# Reading a Nanobody Interface on a Bacterial YdeI/OmpD-Associated Family Protein

The target is a bacterial YdeI/OmpD-associated family protein, possibly only one domain of it. The binder is a nanobody, a single antibody domain that grips mainly through three loops, CDR1 to CDR3. Every structure here is a computer model and every effect on binding a prediction; no protein was made or tested. Residues are numbered in order along each chain, not by an antibody scheme.

Target sequence: MGKTGSKLKRERQPMPAFVEKALRKSDLFADYRSRPEYQQNDYLGWINQAKKQETKEKRLQQMLEELEKGGVYMKMSHPASAKQ

Starting nanobody: QVQLQESGGGLVQAGGSLRLSCAVSGIFDDSTMMYWYRQAPGKQRELVAIILLSGSLLYADSAKGRFTISRDNTKNTVYLQMDNLKPEDTAVYYCNAQRADDDYWGQGTQVTVSS

The predicted pose of the binder on its target:
Amino acid sequence: MGKTGSKLKRERQPMPAFVEKALRKSDLFADYRSRPEYQQNDYLGWINQAKKQETKEKRLQQMLEELEKGGVYMKMSHPASAKQ
Amino acid sequence: QVQLQESGGGLVQAGGSLRLSCAVSGIFDDSTMMYWYRQAPGKQRELVAIILLSGSLLYADSAKGRFTISRDNTKNTVYLQMDNLKPEDTAVYYCNAQRADDDYWGQGTQVTVSS
């Protein structure tokens, strides 16, 4: 399957230190890594896209809440991502 | 500056179809996340569908299998194809664009599904 054209859809987003720190502090790094790769990368791209730290933190908080609950992605039900 | 204008709403019989459009003026590219929300009378606004940064599509359980979100970057337009409509789909439908720190909303378009 060829990767074609999309700079955001295929490019791996770097994980900022503040995101990694929050995942580890909340004991959610394993939950994050268990998500489908597109979700992992979309979360990071979404957080990284924000210019204001306030917006980055708001988006990070949503990710953490969804990882903790499981089965939710971008405020929508996602049973395949349930923790059980 | 980004402006959104919804269209395509109206009155339709249960089981029918409608196609909503969201015309985007201003910057519109793959870095723009696009959402459809709806709000029925007396209810909170609820998320219906998303086009993610990856291009992946997500749908609320109430919409799965019946609604399809899509975008046409050459026309700066996002669509919501709604099939097999039910009376409970009656609501004002809003498109929403999120890019960087900015969040833009359209004025909404009314969809009414009669039994």

The starting design sits across target helices carrying Y38, D42, W46, Q49 and R59, and two loops, A50 to K52 and Y73 to H78. In CDR1, the binder's S31 bonds to Q49 through its backbone, and M33 lies against W46. In CDR2, S54 hydrogen-bonds to D42, while I50, L52 and L58 meet the greasy Y73 to M76 loop. In CDR3, Q98 bonds to W46, and D101 reaches K51, K52 and T55. This design is the first incumbent, the one each new design must beat.

## 1. Y59V

Binder residue Y59, in CDR2, grazes target M76 at the edge of the interface. The mutation trades its large aromatic ring for a small aliphatic side chain. Probably, Y59V leaves the binder binding the target just as tightly, so the incumbent stays. V59 still only grazes M76, which suggests that this edge position contributes little.

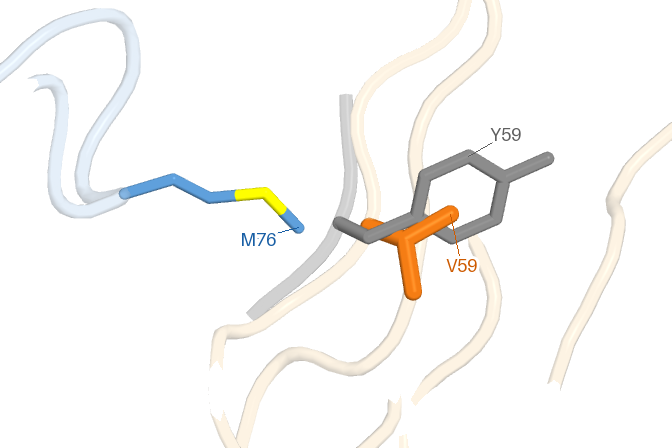
Y59V beside target residue M76, with the old side chain in gray, the new one in orange and the target in blue. Dashes in these pictures mark polar contacts in a single prediction; the text counts only contacts that most of the models share.

## 2. S54K/S56F

Both mutations fall in CDR2. S54 hydrogen-bonds to target D42 through backbone and side chain, and S56 rests against Y38. Incorporating S54K/S56F is predicted to reduce affinity severely, and the incumbent stays. The model cannot place either new side chain reliably. Perhaps two much bulkier groups disturb a spot that suited small serines, but the pair cannot be separated.

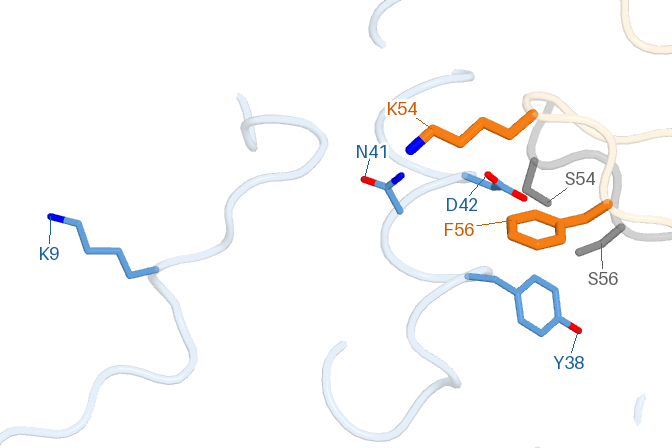
S54K and S56F near target residues K9, Y38, N41 and D42.

## 3. Y59M/D101S

Y59 again grazes M76. D101, in CDR3, lies against A50, K51, K52 and T55, and its side chain hydrogen-bonds to T55 and to the backbone of K51 and K52. In the Y59M/D101S variant, the predicted bond with the target is far weaker than in the incumbent, which is kept. M59 still grazes M76. S101 keeps the bonds to the lysine backbones but loses the one to T55, while neighboring A100 now touches K51. A likely factor is that serine is shorter and lacks the negative charge that suits a lysine-rich patch.

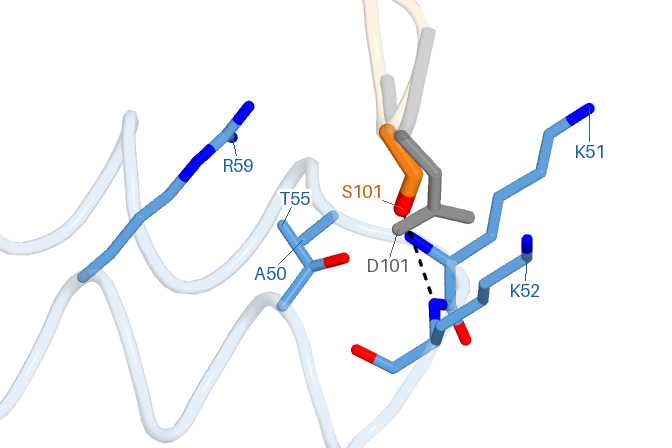
D101S near target residues A50, K51, K52, T55 and R59.

## 4. L58F

L58, in CDR2, nestles against target Y73 and M74. The mutation swaps a flexible aliphatic side chain for a flat aromatic one. With L58F, the overall complex seems more loosely bound in the prediction, so the incumbent holds. F58 actually touches more of the target: Y38, Y73, M76 and H78. More contact is not always better contact; the ring may simply be too bulky here.

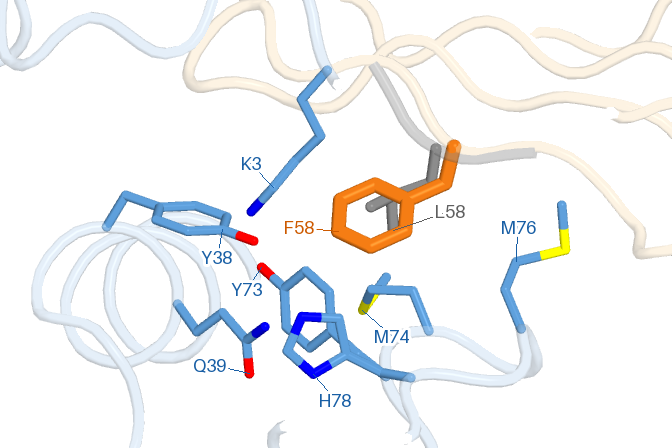
L58F near target residues K3, Y38, Q39, Y73, M74, M76 and H78.

## 5. R99P/D101M

Both positions are in CDR3. R99 only brushes target Q49, whereas D101 makes the hydrogen bonds to K51, K52 and T55 described above. Probably, R99P/D101M leaves the binder binding the target much less tightly, and the incumbent remains. Neither new side chain has a reliable modelled position. Methionine can neither carry aspartate's charge nor replace its hydrogen bonds, a plausible part of the loss, though proline's rigidity may also contribute.

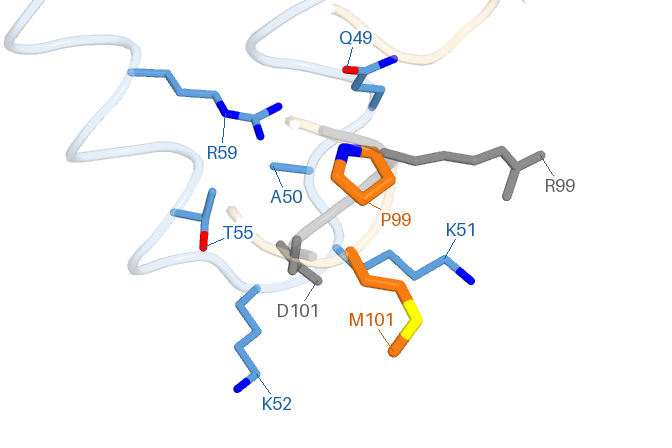
R99P and D101M near target residues Q49, A50, K51, K52, T55 and R59.

## 6. Q98W

Q98, in CDR3, hydrogen-bonds to target W46. The mutation replaces a polar amide with the largest aromatic side chain. Incorporating Q98W is expected to reduce affinity greatly, leaving the incumbent in place. W98 lies against R59 and no longer bonds to W46, while the binder's M33 picks up M74. The lost polar contact probably costs more than the new ones return.

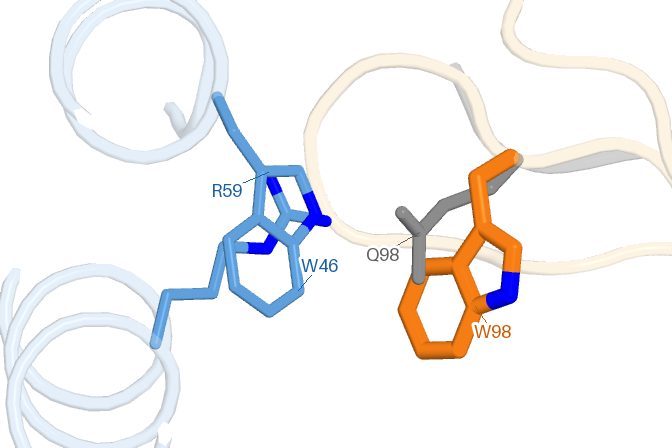
Q98W near target residues W46 and R59.

## 7. S31H

S31, in CDR1, holds target Q49 through a backbone hydrogen bond. The mutation puts a larger, ring-bearing side chain there. In the S31H variant, the modelled bond with the target is about as strong as in the incumbent, which stays. H31 makes the same backbone bond. Since every amino acid except proline offers the same backbone groups, the side chain may matter little here.

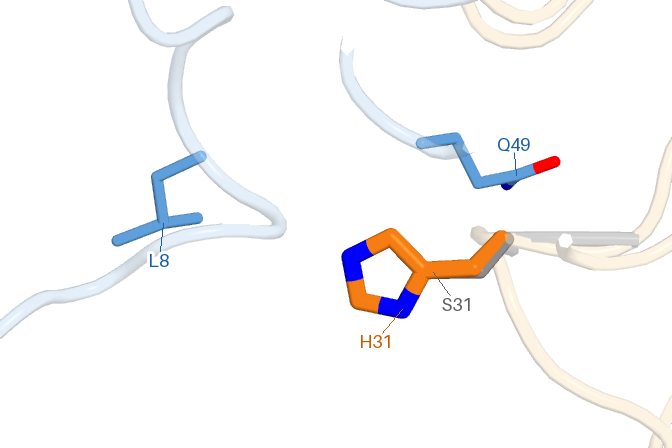
S31H near target residues L8 and Q49.

## 8. S31Y/M34V

This design returns to S31 and its backbone bond to Q49, and also changes M34, a CDR1 residue with no lasting contact with the target. With S31Y/M34V, the overall complex seems just as tightly bound, by prediction, and the incumbent is unchanged. Y31 keeps the bond to Q49, V34 remains out of contact, and the binder's D30 gains a backbone hydrogen bond to target R10. That extra bond brings no visible benefit, and the contacts do not say why.

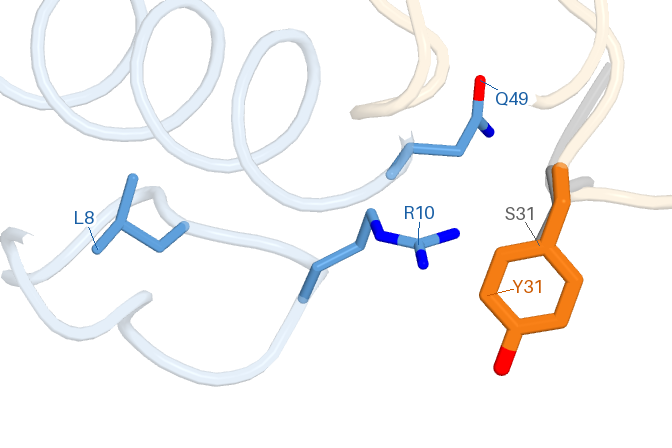
S31Y near target residues L8, R10 and Q49.

## 9. S31Q

Here S31 receives a longer, uncharged polar side chain, with the backbone bond to target Q49 again at stake. Probably, S31Q leaves the binder binding the target just as tightly, and the incumbent carries on. Q31 preserves the bond. As with histidine, the likely reason is that the contact belongs to the backbone, not the side chain.

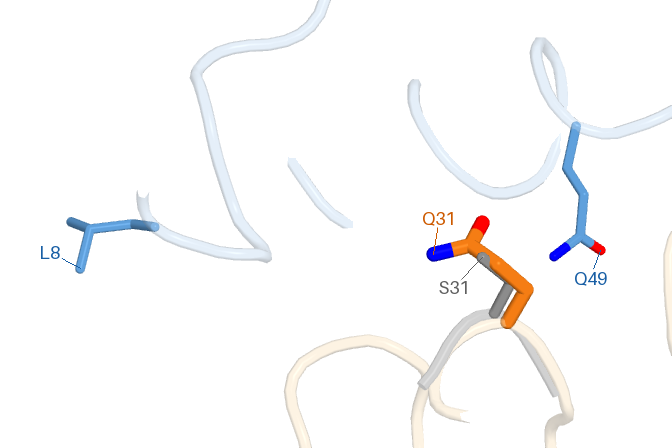
S31Q near target residues L8 and Q49.

## 10. L52V

L52, in CDR2, leans on target Y73 and M74. Valine is also greasy, but shorter and branched closer to the backbone. Incorporating L52V is predicted to boost affinity, and the design becomes the new incumbent. V52 makes only light contact with D42, Y73 and M74, while the binder's S54 now also meets Y38. Possibly the slimmer side chain lets the surrounding loop settle better.

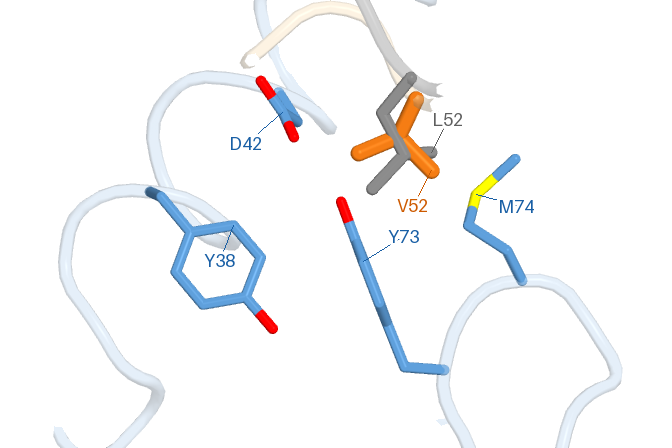
L52V near target residues Y38, D42, Y73 and M74.

## 11. V52A

The same position shrinks again, from valine to alanine. V52 lightly touches target D42, Y73 and M74. In the V52A variant, the predicted bond with the target is weaker than in the incumbent, so valine stays. A52 reaches only D42. Alanine is probably too small to keep the greasy contact with the Y73 and M74 loop.

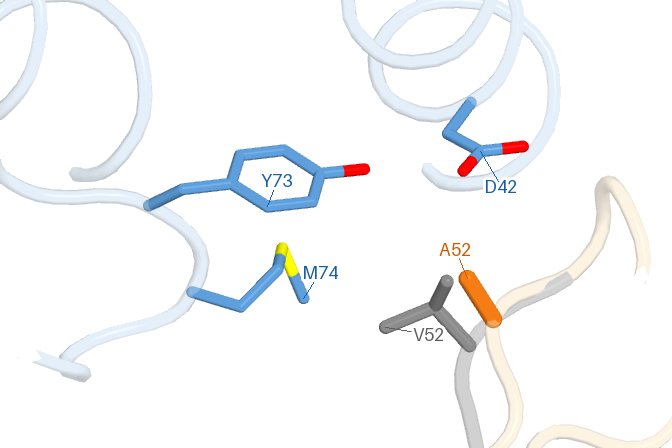
V52A near target residues D42, Y73 and M74.

## 12. S56H/Q98E

S56, in CDR2, touches target Y38; Q98, in CDR3, hydrogen-bonds to W46. One mutation adds an aromatic ring, the other a negative charge. With S56H/Q98E, the overall complex seems more tightly bound in the model, and this design becomes the incumbent. H56 still meets Y38. E98 keeps its bond to W46, lies against that ring and forms a salt bridge with R59. Opposite charges offer a natural explanation, but histidine's share is unknown.

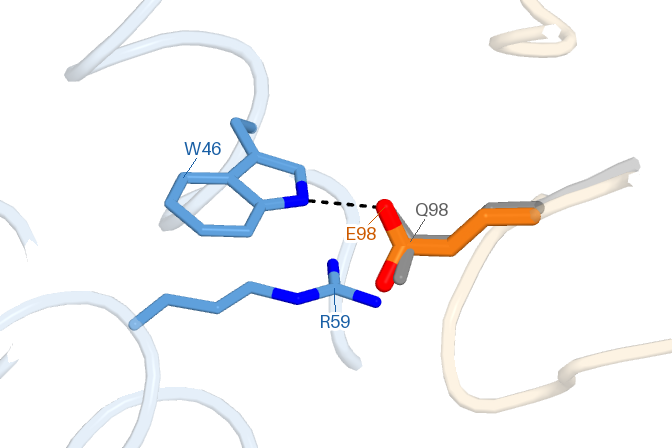
Q98E near target residues W46 and R59.

## 13. L58V/R99D

In this incumbent, L58 rests on target Y73 and M76, and R99 brushes Q49. Probably, L58V/R99D leaves the binder binding the target less tightly, so neither mutation is kept. V58 holds the same two contacts, but D99 touches nothing steadily. Nearby, A100 loses its backbone bond to Q49 and leans on K51 instead. That lost bond may explain the drop, though the two mutations cannot be told apart.

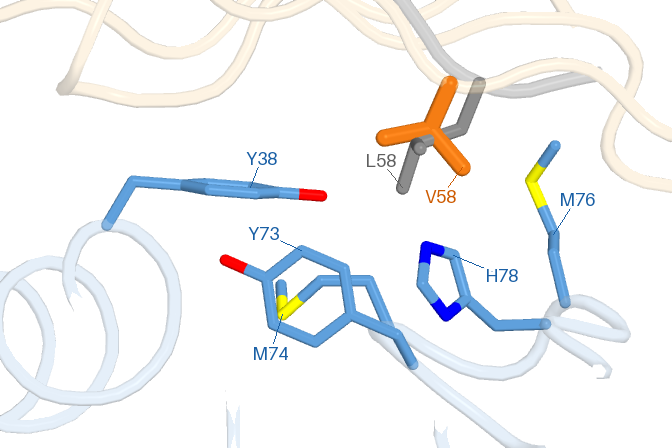
L58V near target residues Y38, Y73, M74, M76 and H78.

## 14. L58W

L58, beside target Y73 and M76, now takes on tryptophan's double ring. Incorporating L58W is expected to reduce affinity, and the incumbent keeps its leucine. W58 retains both contacts and adds H78, while D30 gains a backbone bond to R10. As with phenylalanine, broader contact does not help, perhaps because the side chain is too large for the site.

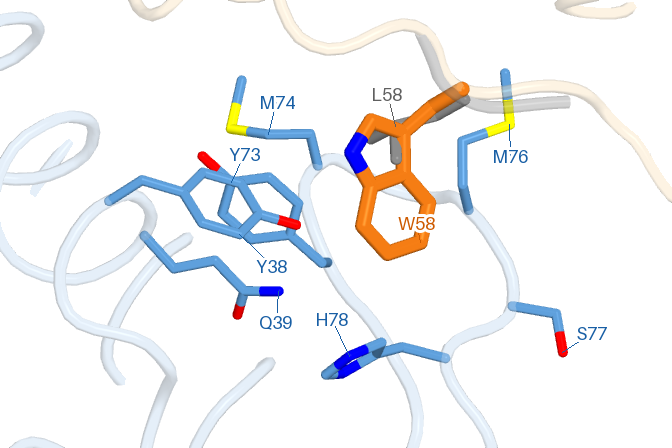
L58W near target residues Y38, Q39, Y73, M74, M76, S77 and H78.

## 15. L58V/E98F

L58 again becomes valine, while E98, which bonds to target W46 and pairs with R59, becomes phenylalanine. In the L58V/E98F variant, the predicted bond with the target is far weaker than in the incumbent, which survives. V58 keeps Y73 and M76, and V52 moves onto Y73, but F98 only skims Q49 and R59. Losing the hydrogen bond and the salt bridge is the likeliest cause, since phenylalanine can form neither.

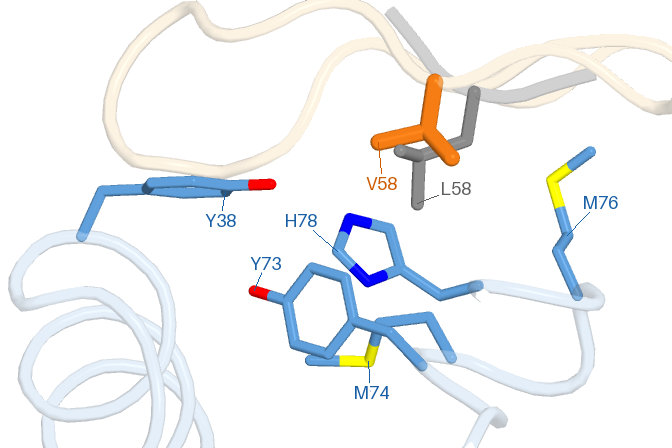
L58V near target residues Y38, Y73, M74, M76 and H78.

## 16. S31K/M33I

Both mutations are in CDR1. S31 bonds to target Q49 through its backbone, and M33 touches W46 and M74. With S31K/M33I, the overall complex seems more tightly bound, again by prediction, and the design becomes the incumbent. K31 keeps the backbone bond; I33 stays on W46 but leaves M74. These contacts do not explain the gain, nor show which mutation provides it.

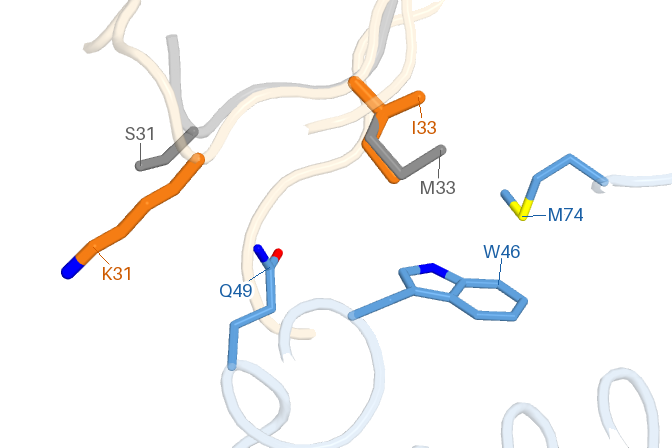
S31K and M33I near target residues W46, Q49 and M74.

## 17. V52R/S54Q

V52 lightly touches target Y38, D42, Y73 and M74, while S54 hydrogen-bonds to D42 and meets Y38. Probably, V52R/S54Q leaves the binder binding the target much less tightly, and the incumbent stands. R52 does form a salt bridge with D42, but Q54 abandons D42 for R10, and I33 and I50 lose their contacts with W46 and M74. One new charge pair apparently cannot repay those losses.

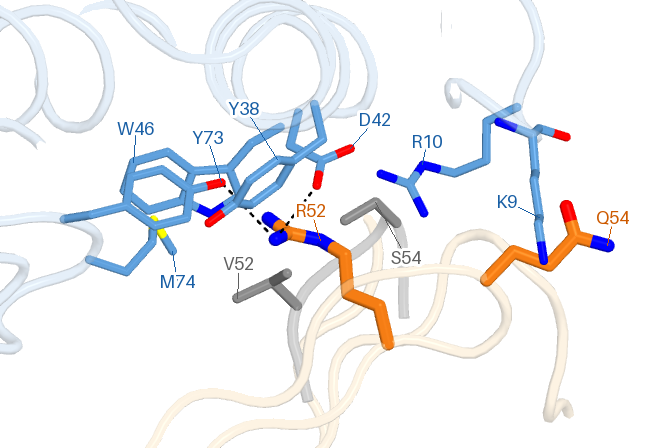
V52R and S54Q near target residues K9, R10, Y38, D42, W46, Y73 and M74.

## The final design

The last incumbent is the best design overall, carrying S31K, M33I, L52V, S56H and Q98E. It is predicted to bind far more tightly than the starting design, through a confidently modelled interface.

Final nanobody: QVQLQESGGGLVQAGGSLRLSCAVSGIFDDKTIMYWYRQAPGKQRELVAIIVLSGHLLYADSAKGRFTISRDNTKNTVYLQMDNLKPEDTAVYYCNAERADDDYWGQGTQVTVSS

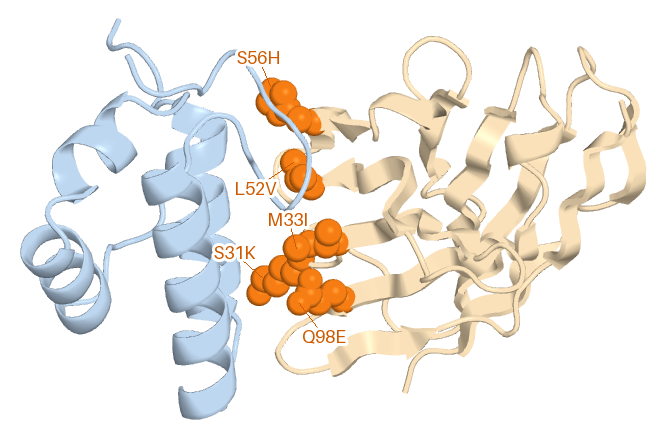
The whole final complex, with the target in pale blue, the binder in pale orange and the side chains changed from the start as orange spheres.

## What this target wants from a binder

The predictions favor a greasy CDR2 face against the target's Y73 to M76 loop, sized with care. At position 52, valine does better than leucine or alanine. At 58, leucine is favored: phenylalanine and tryptophan each weaken the predicted binding, and valine appears only in weaker pairs.

Beside that face, the models favor a small serine at 54, bonded to D42. Lysine and glutamine there both accompany large losses, though always with a second mutation. Histidine at 56 is compatible with Y38, its own effect unproven.

In CDR3, the predictions favor an acid at 98, near W46 and R59, and aspartate at 101, facing K51, K52 and T55. Aromatic side chains at 98 and uncharged ones at 101 are best avoided, although only Q98W was tried alone.

In CDR1, position 31 tolerates varied side chains while its backbone holds Q49, and 33 suits a greasy residue against W46. The broad lesson is to protect well-matched polar contacts and not to mistake extra bulk, or extra contact, for better binding.